The target, a DUF3368 domain-containing protein from Chloroflexota: MSVVSNAGPLIALGTINQLHLLHVLYESVLIPPTVLIETTRRDNEIARQIKTSTWLQVRAPQDNAEVERLRFWLDAGESEALVLARELGATLLIDERRGRTIAETYNVPITGTVGILIAAKQNGNLETITPLLDEMMRTGVRLSQRLYNTARKIVGESQELG

The starting design, a 69-residue minibinder: DDDSDSDEEDEEIVQELIPIMKGAMKKLEELKDNGASSRAVTRLLISALDFLFSVILELDDDDDDDDDD

This is the structural model for those sequences.
């Protein structure tokens, strides 16, 4: 099973040092060239993590006309990732609402950063997700309070005594 | 004077989905205990979580406060 990732989830996972979870959960992890450029443009820790992740495959979509059409609605990285995922029959890893909505219209399966963390815990790769969610918020990764609370309730980490 | 009730309706939707998802996760864990592959169970969970979190993200306006207008 393959996943194609947008830039946002790579940055989020890299920020909490959990980028490797993609390799654990998926047989193939692909990113379009624009996503590589977007995530490695600055010489920072996230760029270093991505460049050293030899299991990340860089692959361009072939249907450039469709990529161009989507760019009226989505940024370049999102447009390339969606078209690539459709071409490969892969899941699209994307957190942005507009991109998720368009992917659903295209019948492309989607997942998100928080979904990756929950699946990793259920698979036994993480004991808890709450410290990682806290780190995401502390470092400026956008995570709504509703999503934070819901994810914790789902995995049984929103413990309420009584 | 704006729409203060949308948070209450959104919370009701989330409250209905949580027990459904917990039940699904419990059943997937039982399958794993009965010999199903841990990787296969996890992939089924990822698919179920997709839908739930798409619903939750649609309800959250924090990501879209800057964009939609």

The target's site has a largely nonpolar middle, including Val114, Gly115, Ile118, Ala119, Leu147 and Ile154. Arg97, Arg100 and Arg146 lie to one side, and Tyr26, Glu27, Gln122 and Asn123 to the other. The binder meets it with two helices, the second supplying most of the contacts.

All structures and outcomes here are computed predictions, plausible but untested by experiment. Each candidate mutates the baseline, meaning the best binder so far, and is compared with it.

How does binding shift with phenylalanine in place of Leu57 and glutamate in place of Asp64? Both sit in the second helix, where Leu57 rests on target Arg100 and Asp64 forms a salt bridge with target Arg97.

Prediction: It shifts upward, and both mutations join the baseline. Phe57 keeps target Arg100, reaches Leu147 and hydrogen-bonds through its backbone to Arg97. Glu64 retains the salt bridge, and binder Arg39 gains one with target Glu27. The ring may cover more surface, though either mutation could be responsible.

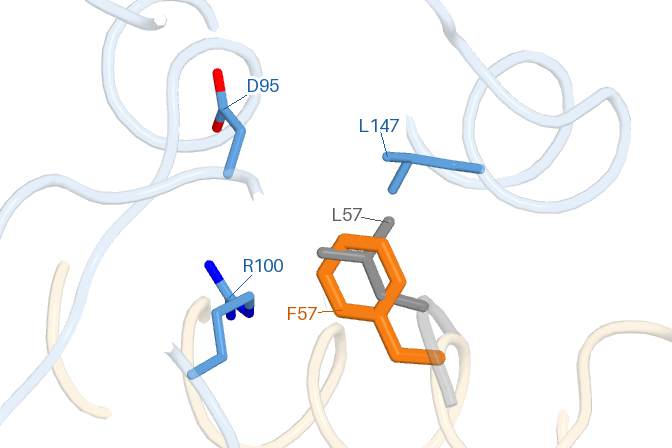
Phenylalanine (orange) in place of Leu57 (gray), with target Asp95, Arg100 and Leu147 (blue). In every panel, a dashed line is a polar contact in that particular model; the text counts only contacts that most of the models share.

Should glutamine in place of Lys22 and glutamate in place of Met25 weaken binding? These first-helix residues both touch target Ile154; Lys22 also hydrogen-bonds to the backbone of target Lys153, and Met25 meets target Gln122.

Prediction: Yes, binding is worse than the baseline's, with no dependable placement on the target. A charge against nonpolar Ile154 may be costly, but the two effects are not separated.

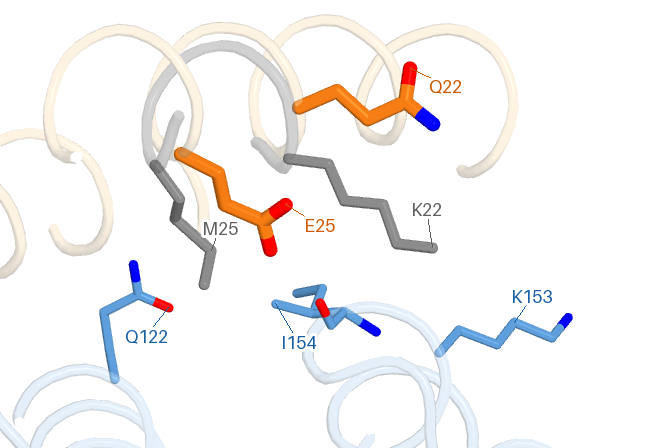
Glutamine in place of Lys22 and glutamate in place of Met25, overlaid on the earlier pose beside target Gln122, Lys153 and Ile154.

Is tryptophan in place of Lys22, with tyrosine in place of Ile56, a help, a hindrance or neither? Lys22 contacts target Lys153 and Ile154, while Ile56, in the second helix, lies against target Arg146 and Thr150.

Prediction: A major hindrance. No reliable arrangement emerges, perhaps because one or both rings need more room than is available.

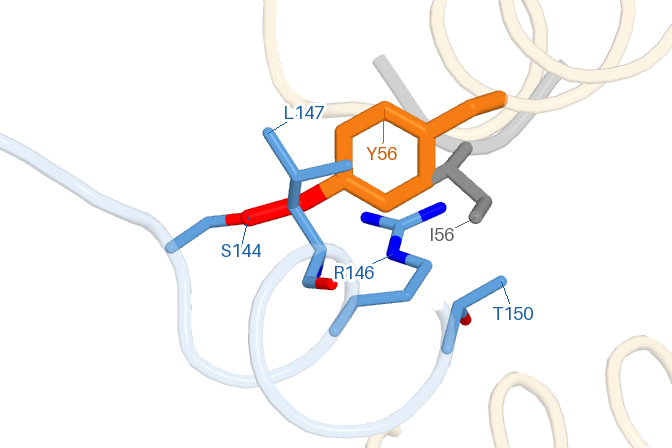
Tyrosine in place of Ile56, with target Ser144, Arg146, Leu147 and Thr150.

Which way, if any, does binding move with phenylalanine in place of Arg43 and tryptophan in place of Ile46? From the second helix, Arg43 touches target Met1 and Ile46 touches target Tyr26.

Prediction: Sharply downward, and the binder's position becomes uncertain. Two aromatic groups a turn apart may hold the helix off the surface.

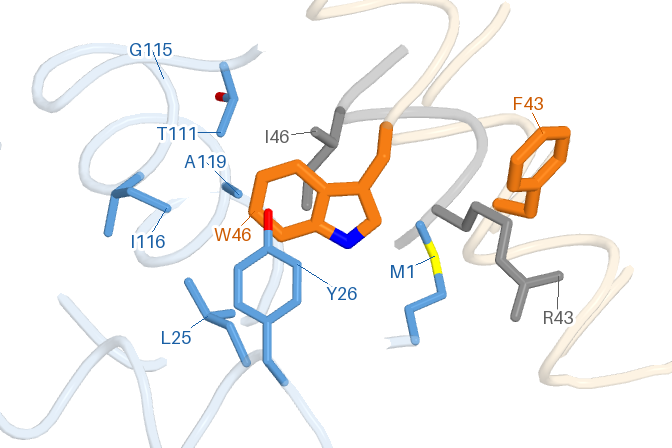
Phenylalanine in place of Arg43 and tryptophan in place of Ile46, with target Met1, Leu25, Tyr26 and Ala119.

Would alanine in place of Asp67, a loop residue with no lasting target contact, make binding worse?

Prediction: No, it stays about the same, and the baseline is unchanged. Alanine finds no steady partner either, which probably explains the indifference.

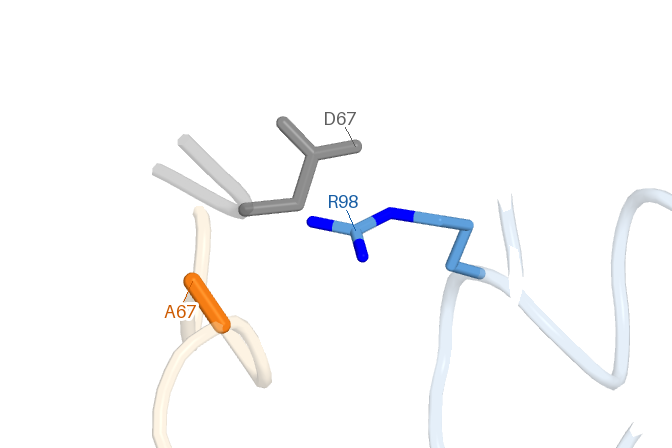
Alanine in place of Asp67, with the old binder overlaid on the new pose and target Arg98 shown.

What is the verdict on asparagine in place of Asp50 and lysine in place of Ser54? Midway along the second helix, Asp50 leans on target Ile110 and Ser54 hydrogen-bonds to target Glu104.

Prediction: A help, and both are carried forward. Asn50 still meets target Ile110, while Lys54 lies against target Glu104. Removing a negative charge near a nonpolar residue and adding a positive one near glutamate could each contribute.

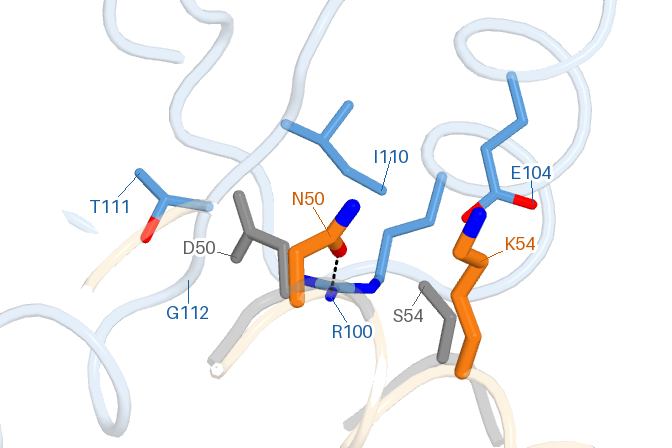
Asparagine in place of Asp50 and lysine in place of Ser54, with target Arg100, Glu104 and Ile110.

Does binding shift with lysine in place of Arg43 and leucine in place of Ile56? Arg43 touches target Met1, and Ile56 sits against target Arg146, Leu147 and Thr150.

Prediction: It shifts downward, so the baseline stands. Lys43 keeps target Met1, but Leu56 misses target Leu147. Despite gains elsewhere, binder Ile18, Ile46 and Asn50 lose target Thr150, Ala119 and Ile110, respectively. The pair may alter how the helices sit.

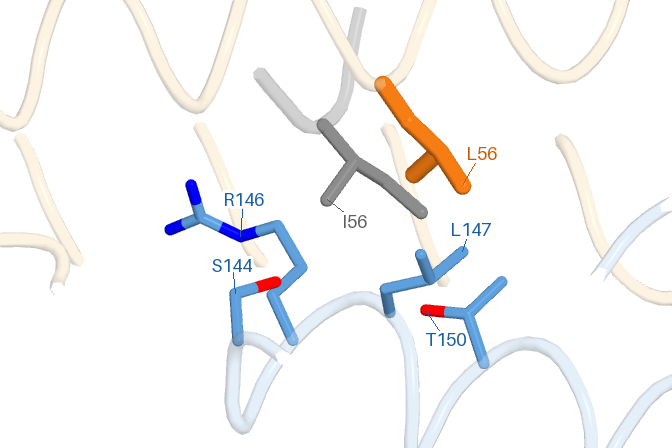
Leucine in place of Ile56, with target Ser144, Arg146, Leu147 and Thr150.

Should the candidate with isoleucine in place of Thr42 bind worse? This threonine, early in the second helix, rests on target Leu25.

Prediction: Yes, far worse, and no trustworthy complex results. Isoleucine trades a hydroxyl for extra hydrocarbon, which may suit the space beside target Asn123 poorly.

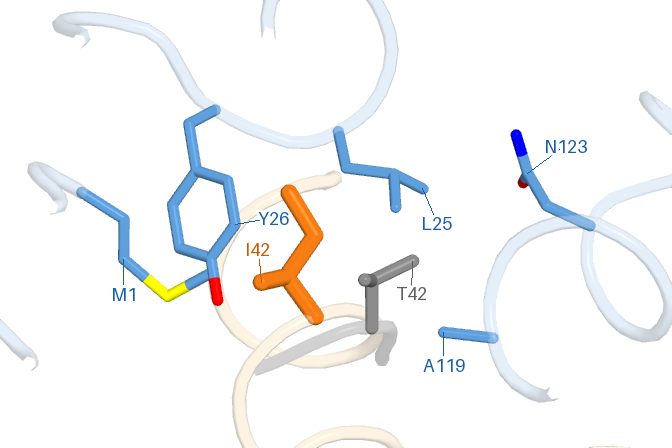
Isoleucine in place of Thr42, overlaid on the earlier pose near target Leu25, Tyr26 and Asn123.

Do serine in place of Met25 and methionine in place of Leu49 help, hinder or do neither? Met25 touches target Gln122, and Leu49 covers target Gly115 and Ile118 in the middle of the site.

Prediction: They hinder greatly, leaving the binding arrangement unresolved. Serine may give up useful packing, methionine may be too long for its space, or both.

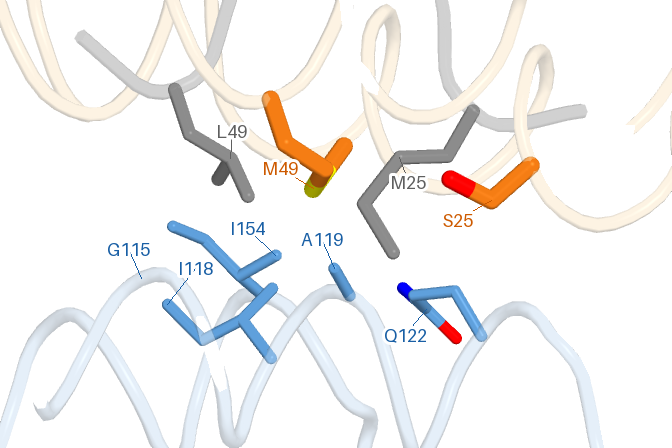
Serine in place of Met25 and methionine in place of Leu49, with target Gly115, Ile118, Gln122 and Ile154.

How does binding respond to methionine in place of Phe53? The ring extends from the second helix to target Val114, Gly115, Ile118 and Leu147.

Prediction: It rises, and Met53 enters the baseline. Methionine contacts target Thr111, Gly115 and Leu147. Among other rearrangements, binder Thr42 gains a hydrogen bond to target Asn123 and binder Leu49 reaches target Ala119. A flexible nonpolar chain may let the helix settle better than a rigid ring does.

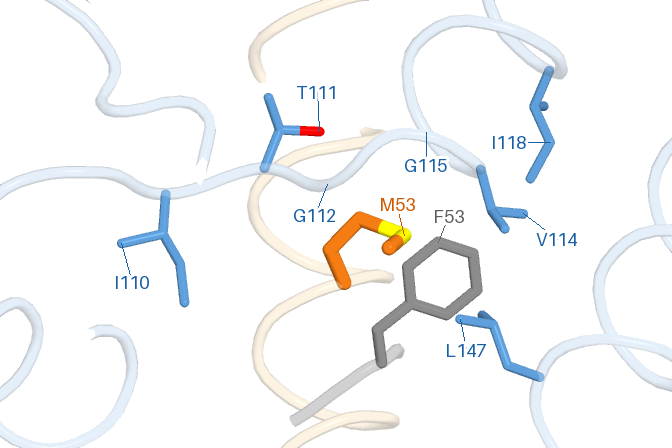
Methionine in place of Phe53, with target Thr111, Val114, Gly115, Ile118 and Leu147.

On this baseline, should isoleucine in place of Thr42 weaken binding? Thr42 now hydrogen-bonds to target Asn123 as well as touching Leu25.

Prediction: Yes, severely, with no secure placement. Isoleucine's side chain cannot make that bond, and the two tests together suggest a preference for something small and polar.

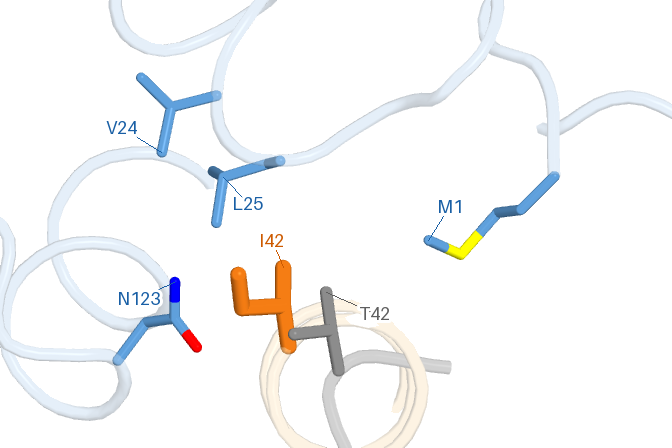
Isoleucine in place of Thr42, overlaid on the earlier pose near target Met1, Val24, Leu25 and Asn123.

Is valine in place of Lys22, with serine in place of Asp60, a help, a hindrance or neither? Lys22 contacts the target's Lys153 backbone and Ile154. Asp60, late in the second helix, hydrogen-bonds to target Ser144 and pairs with Arg146.

Prediction: A large hindrance. Val22 keeps target Ile154 but loses the hydrogen bond, and Ser60 only grazes target Ser144 and Arg146. Binder Ile56 and Asp63 also lose that arginine, so a looser hold on it is a plausible contributor.

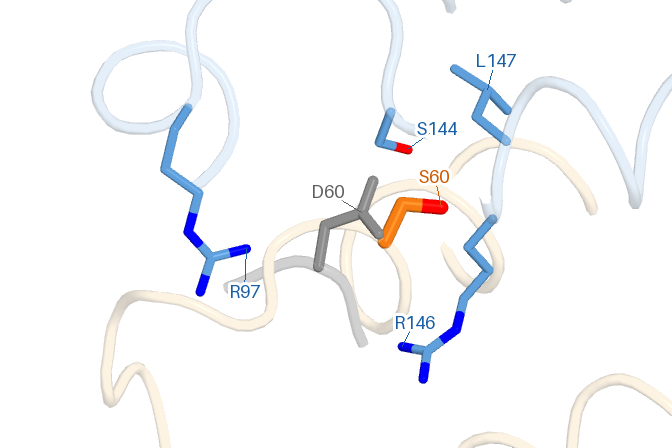
Serine in place of Asp60, with target Arg97, Ser144, Arg146 and Leu147.

What shift, if any, follows leucine in place of Asn50 and tyrosine in place of Ile56? Asn50 now hydrogen-bonds to target Thr91, and Ile56 meets target Arg146, Leu147 and Thr150.

Prediction: A steep drop, with contacts too uncertain to read. Leucine gives up a polar group, and tyrosine may crowd its neighbors. Both candidates carrying Tyr56 fare poorly, though neither isolates it.

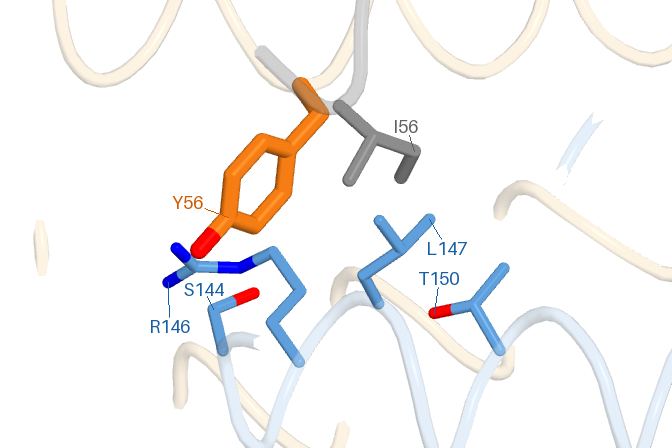
Tyrosine in place of Ile56, overlaid on the earlier pose near target Arg146, Leu147 and Thr150.

Would phenylalanine in place of Asn50, the hydrogen-bond partner of target Thr91, bind worse than the baseline?

Prediction: Yes, much worse, and the binder has no well-defined position. This single mutation suggests that the spot needs a polar group, a compact one, or both.

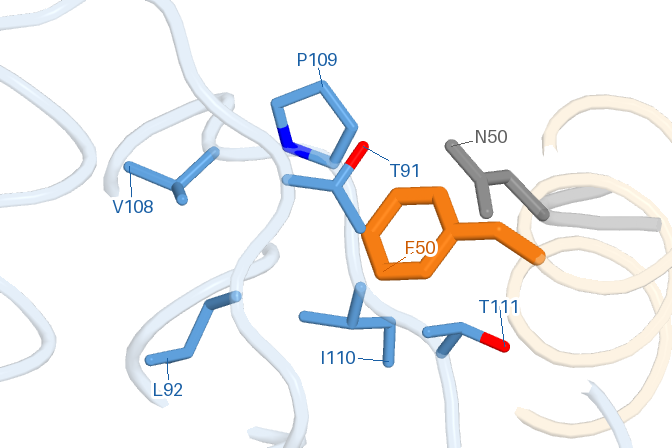
Phenylalanine in place of Asn50, overlaid on the earlier pose near target Thr91, Pro109 and Ile110.

What is the verdict on tyrosine in place of Leu59? This second-helix leucine lies against target Arg146 and hydrogen-bonds to it through its own backbone.

Prediction: A serious hindrance, with no convincing fit. Tyrosine could make the same backbone bond, so the contacts offer no clear explanation.

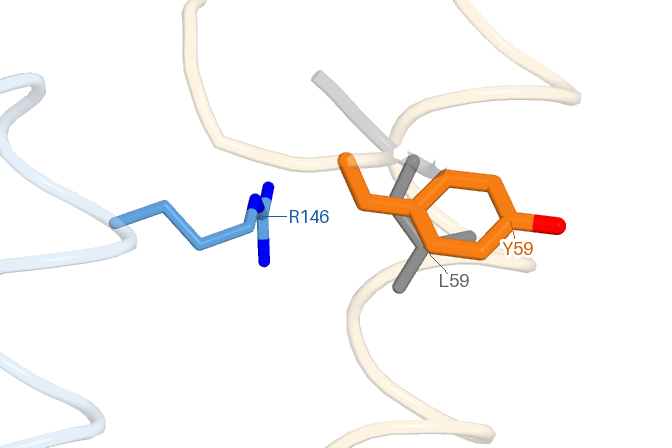
Tyrosine in place of Leu59, with target Arg146.

How does binding change with lysine in place of Ile46 and glutamine in place of Phe57? Ile46 touches target Met1 and Tyr26, while Phe57 covers target Arg100 and Ile110.

Prediction: It falls a long way, and the placement is doubtful. Both mutations put polar groups where hydrocarbon meets the target, probably sacrificing packing at one or both spots.

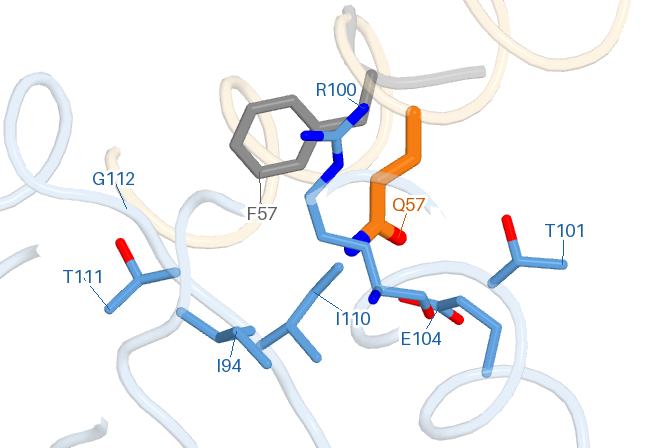
Glutamine in place of Phe57, overlaid on the earlier pose near target Ile94, Arg100 and Ile110.

Should glutamine in place of Lys22 and leucine in place of Ile56 make binding worse? Lys22 contacts the target's Lys153 backbone and Ile154, and Ile56 meets target Arg146, Leu147 and Thr150.

Prediction: No, binding should improve, and both join the baseline. Gln22 preserves lysine's contacts, while Leu56 keeps target Leu147 and Thr150 but leaves Arg146. These contacts do not explain the gain. Each mutation appears earlier in a poorer candidate, so those setbacks may reflect the accompanying Glu25 and Lys43, or the different baselines.

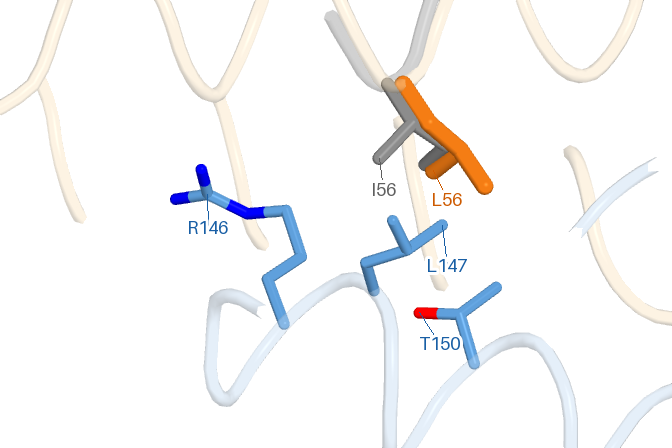
Leucine in place of Ile56, with target Arg146, Leu147 and Thr150.

Do tyrosine in place of Leu49 and alanine in place of Leu59 help, hinder or do neither? Leu49 sits on target Ile118 and Ala119, and Leu59 holds target Arg146 by side chain and backbone.

Prediction: They hinder strongly, and no reliable complex emerges. Tyrosine may overfill the middle of the site, while alanine offers the arginine less surface.

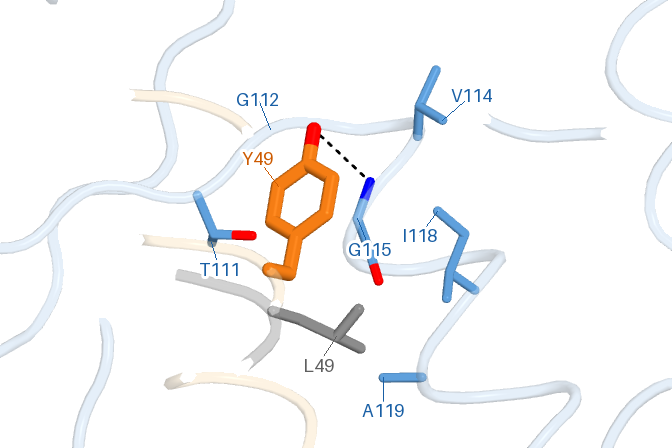
Tyrosine in place of Leu49, with target Val114, Gly115, Ile118 and Ala119.

How does binding shift, if at all, with valine in place of Leu49, which rests on target Ile118 and Ala119?

Prediction: It shifts upward, and valine is kept. Val49 retains both contacts and adds target Gly115, while binder Met53 trades target Thr111 for Val114. Together with the methionine and tyrosine candidates, this suggests that a short side chain fits best here.

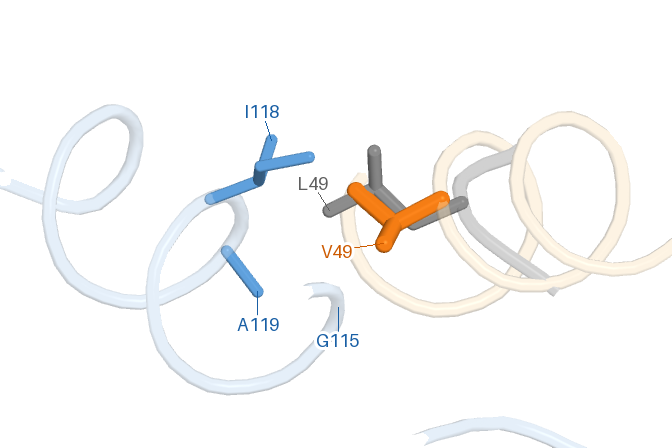
Valine in place of Leu49, with target Gly115, Ile118 and Ala119.

That candidate is the best overall, predicted to bind far better than the starting design: DDDSDSDEEDEEIVQELIPIMQGAMKKLEELKDNGASSRAVTRLLISAVNFLMKVLFELDDDDEDDDDD

It carries forward Gln22, Val49, Asn50, Met53, Lys54, Leu56, Phe57 and Glu64.

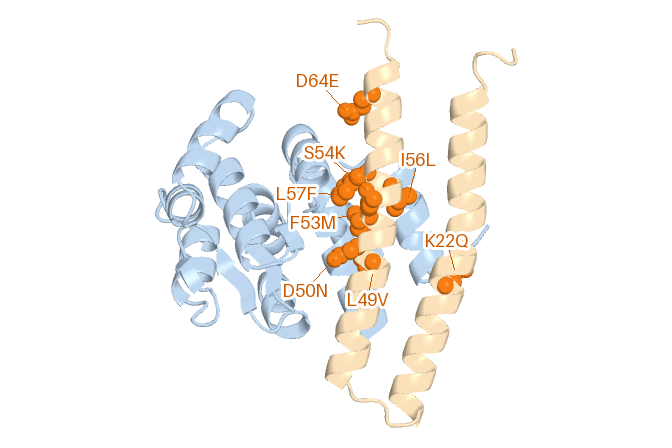
The final complex, with the target pale blue, the binder pale orange and side chains that differ from the start as orange spheres.

What does this target want from a binder?

The predictions favor a nonpolar stripe along the second helix, sized to the surface beneath it. Over the target's Gly115 patch, compact Val49 and flexible Met53 each outdo a larger residue. Binder Leu45, Ile46 and Leu56 extend the stripe, and Phe57 finds room for a ring by target Arg100 and Ile110. From the first helix, Ile18, Met21 and Met25 gather around target Ile154.

They also favor polar partners around that stripe: binder Thr42 for target Asn123, Asn50 for target Thr91, and Gln22 for the backbone of target Lys153. Charges are largely complementary, with binder Asp60, Asp61, Asp63 and Glu64 facing the target's arginines, Arg39 and Arg43 facing target Glu27, and Lys54 facing target Glu104.

The clearest things to avoid, each modelled alone, are larger nonpolar residues at binder positions 42 and 50 and tyrosine at 59. Paired mutations argue less directly against added bulk at 49, tyrosine at 56, tryptophan or lysine at 46, and giving up Met25 or Asp60.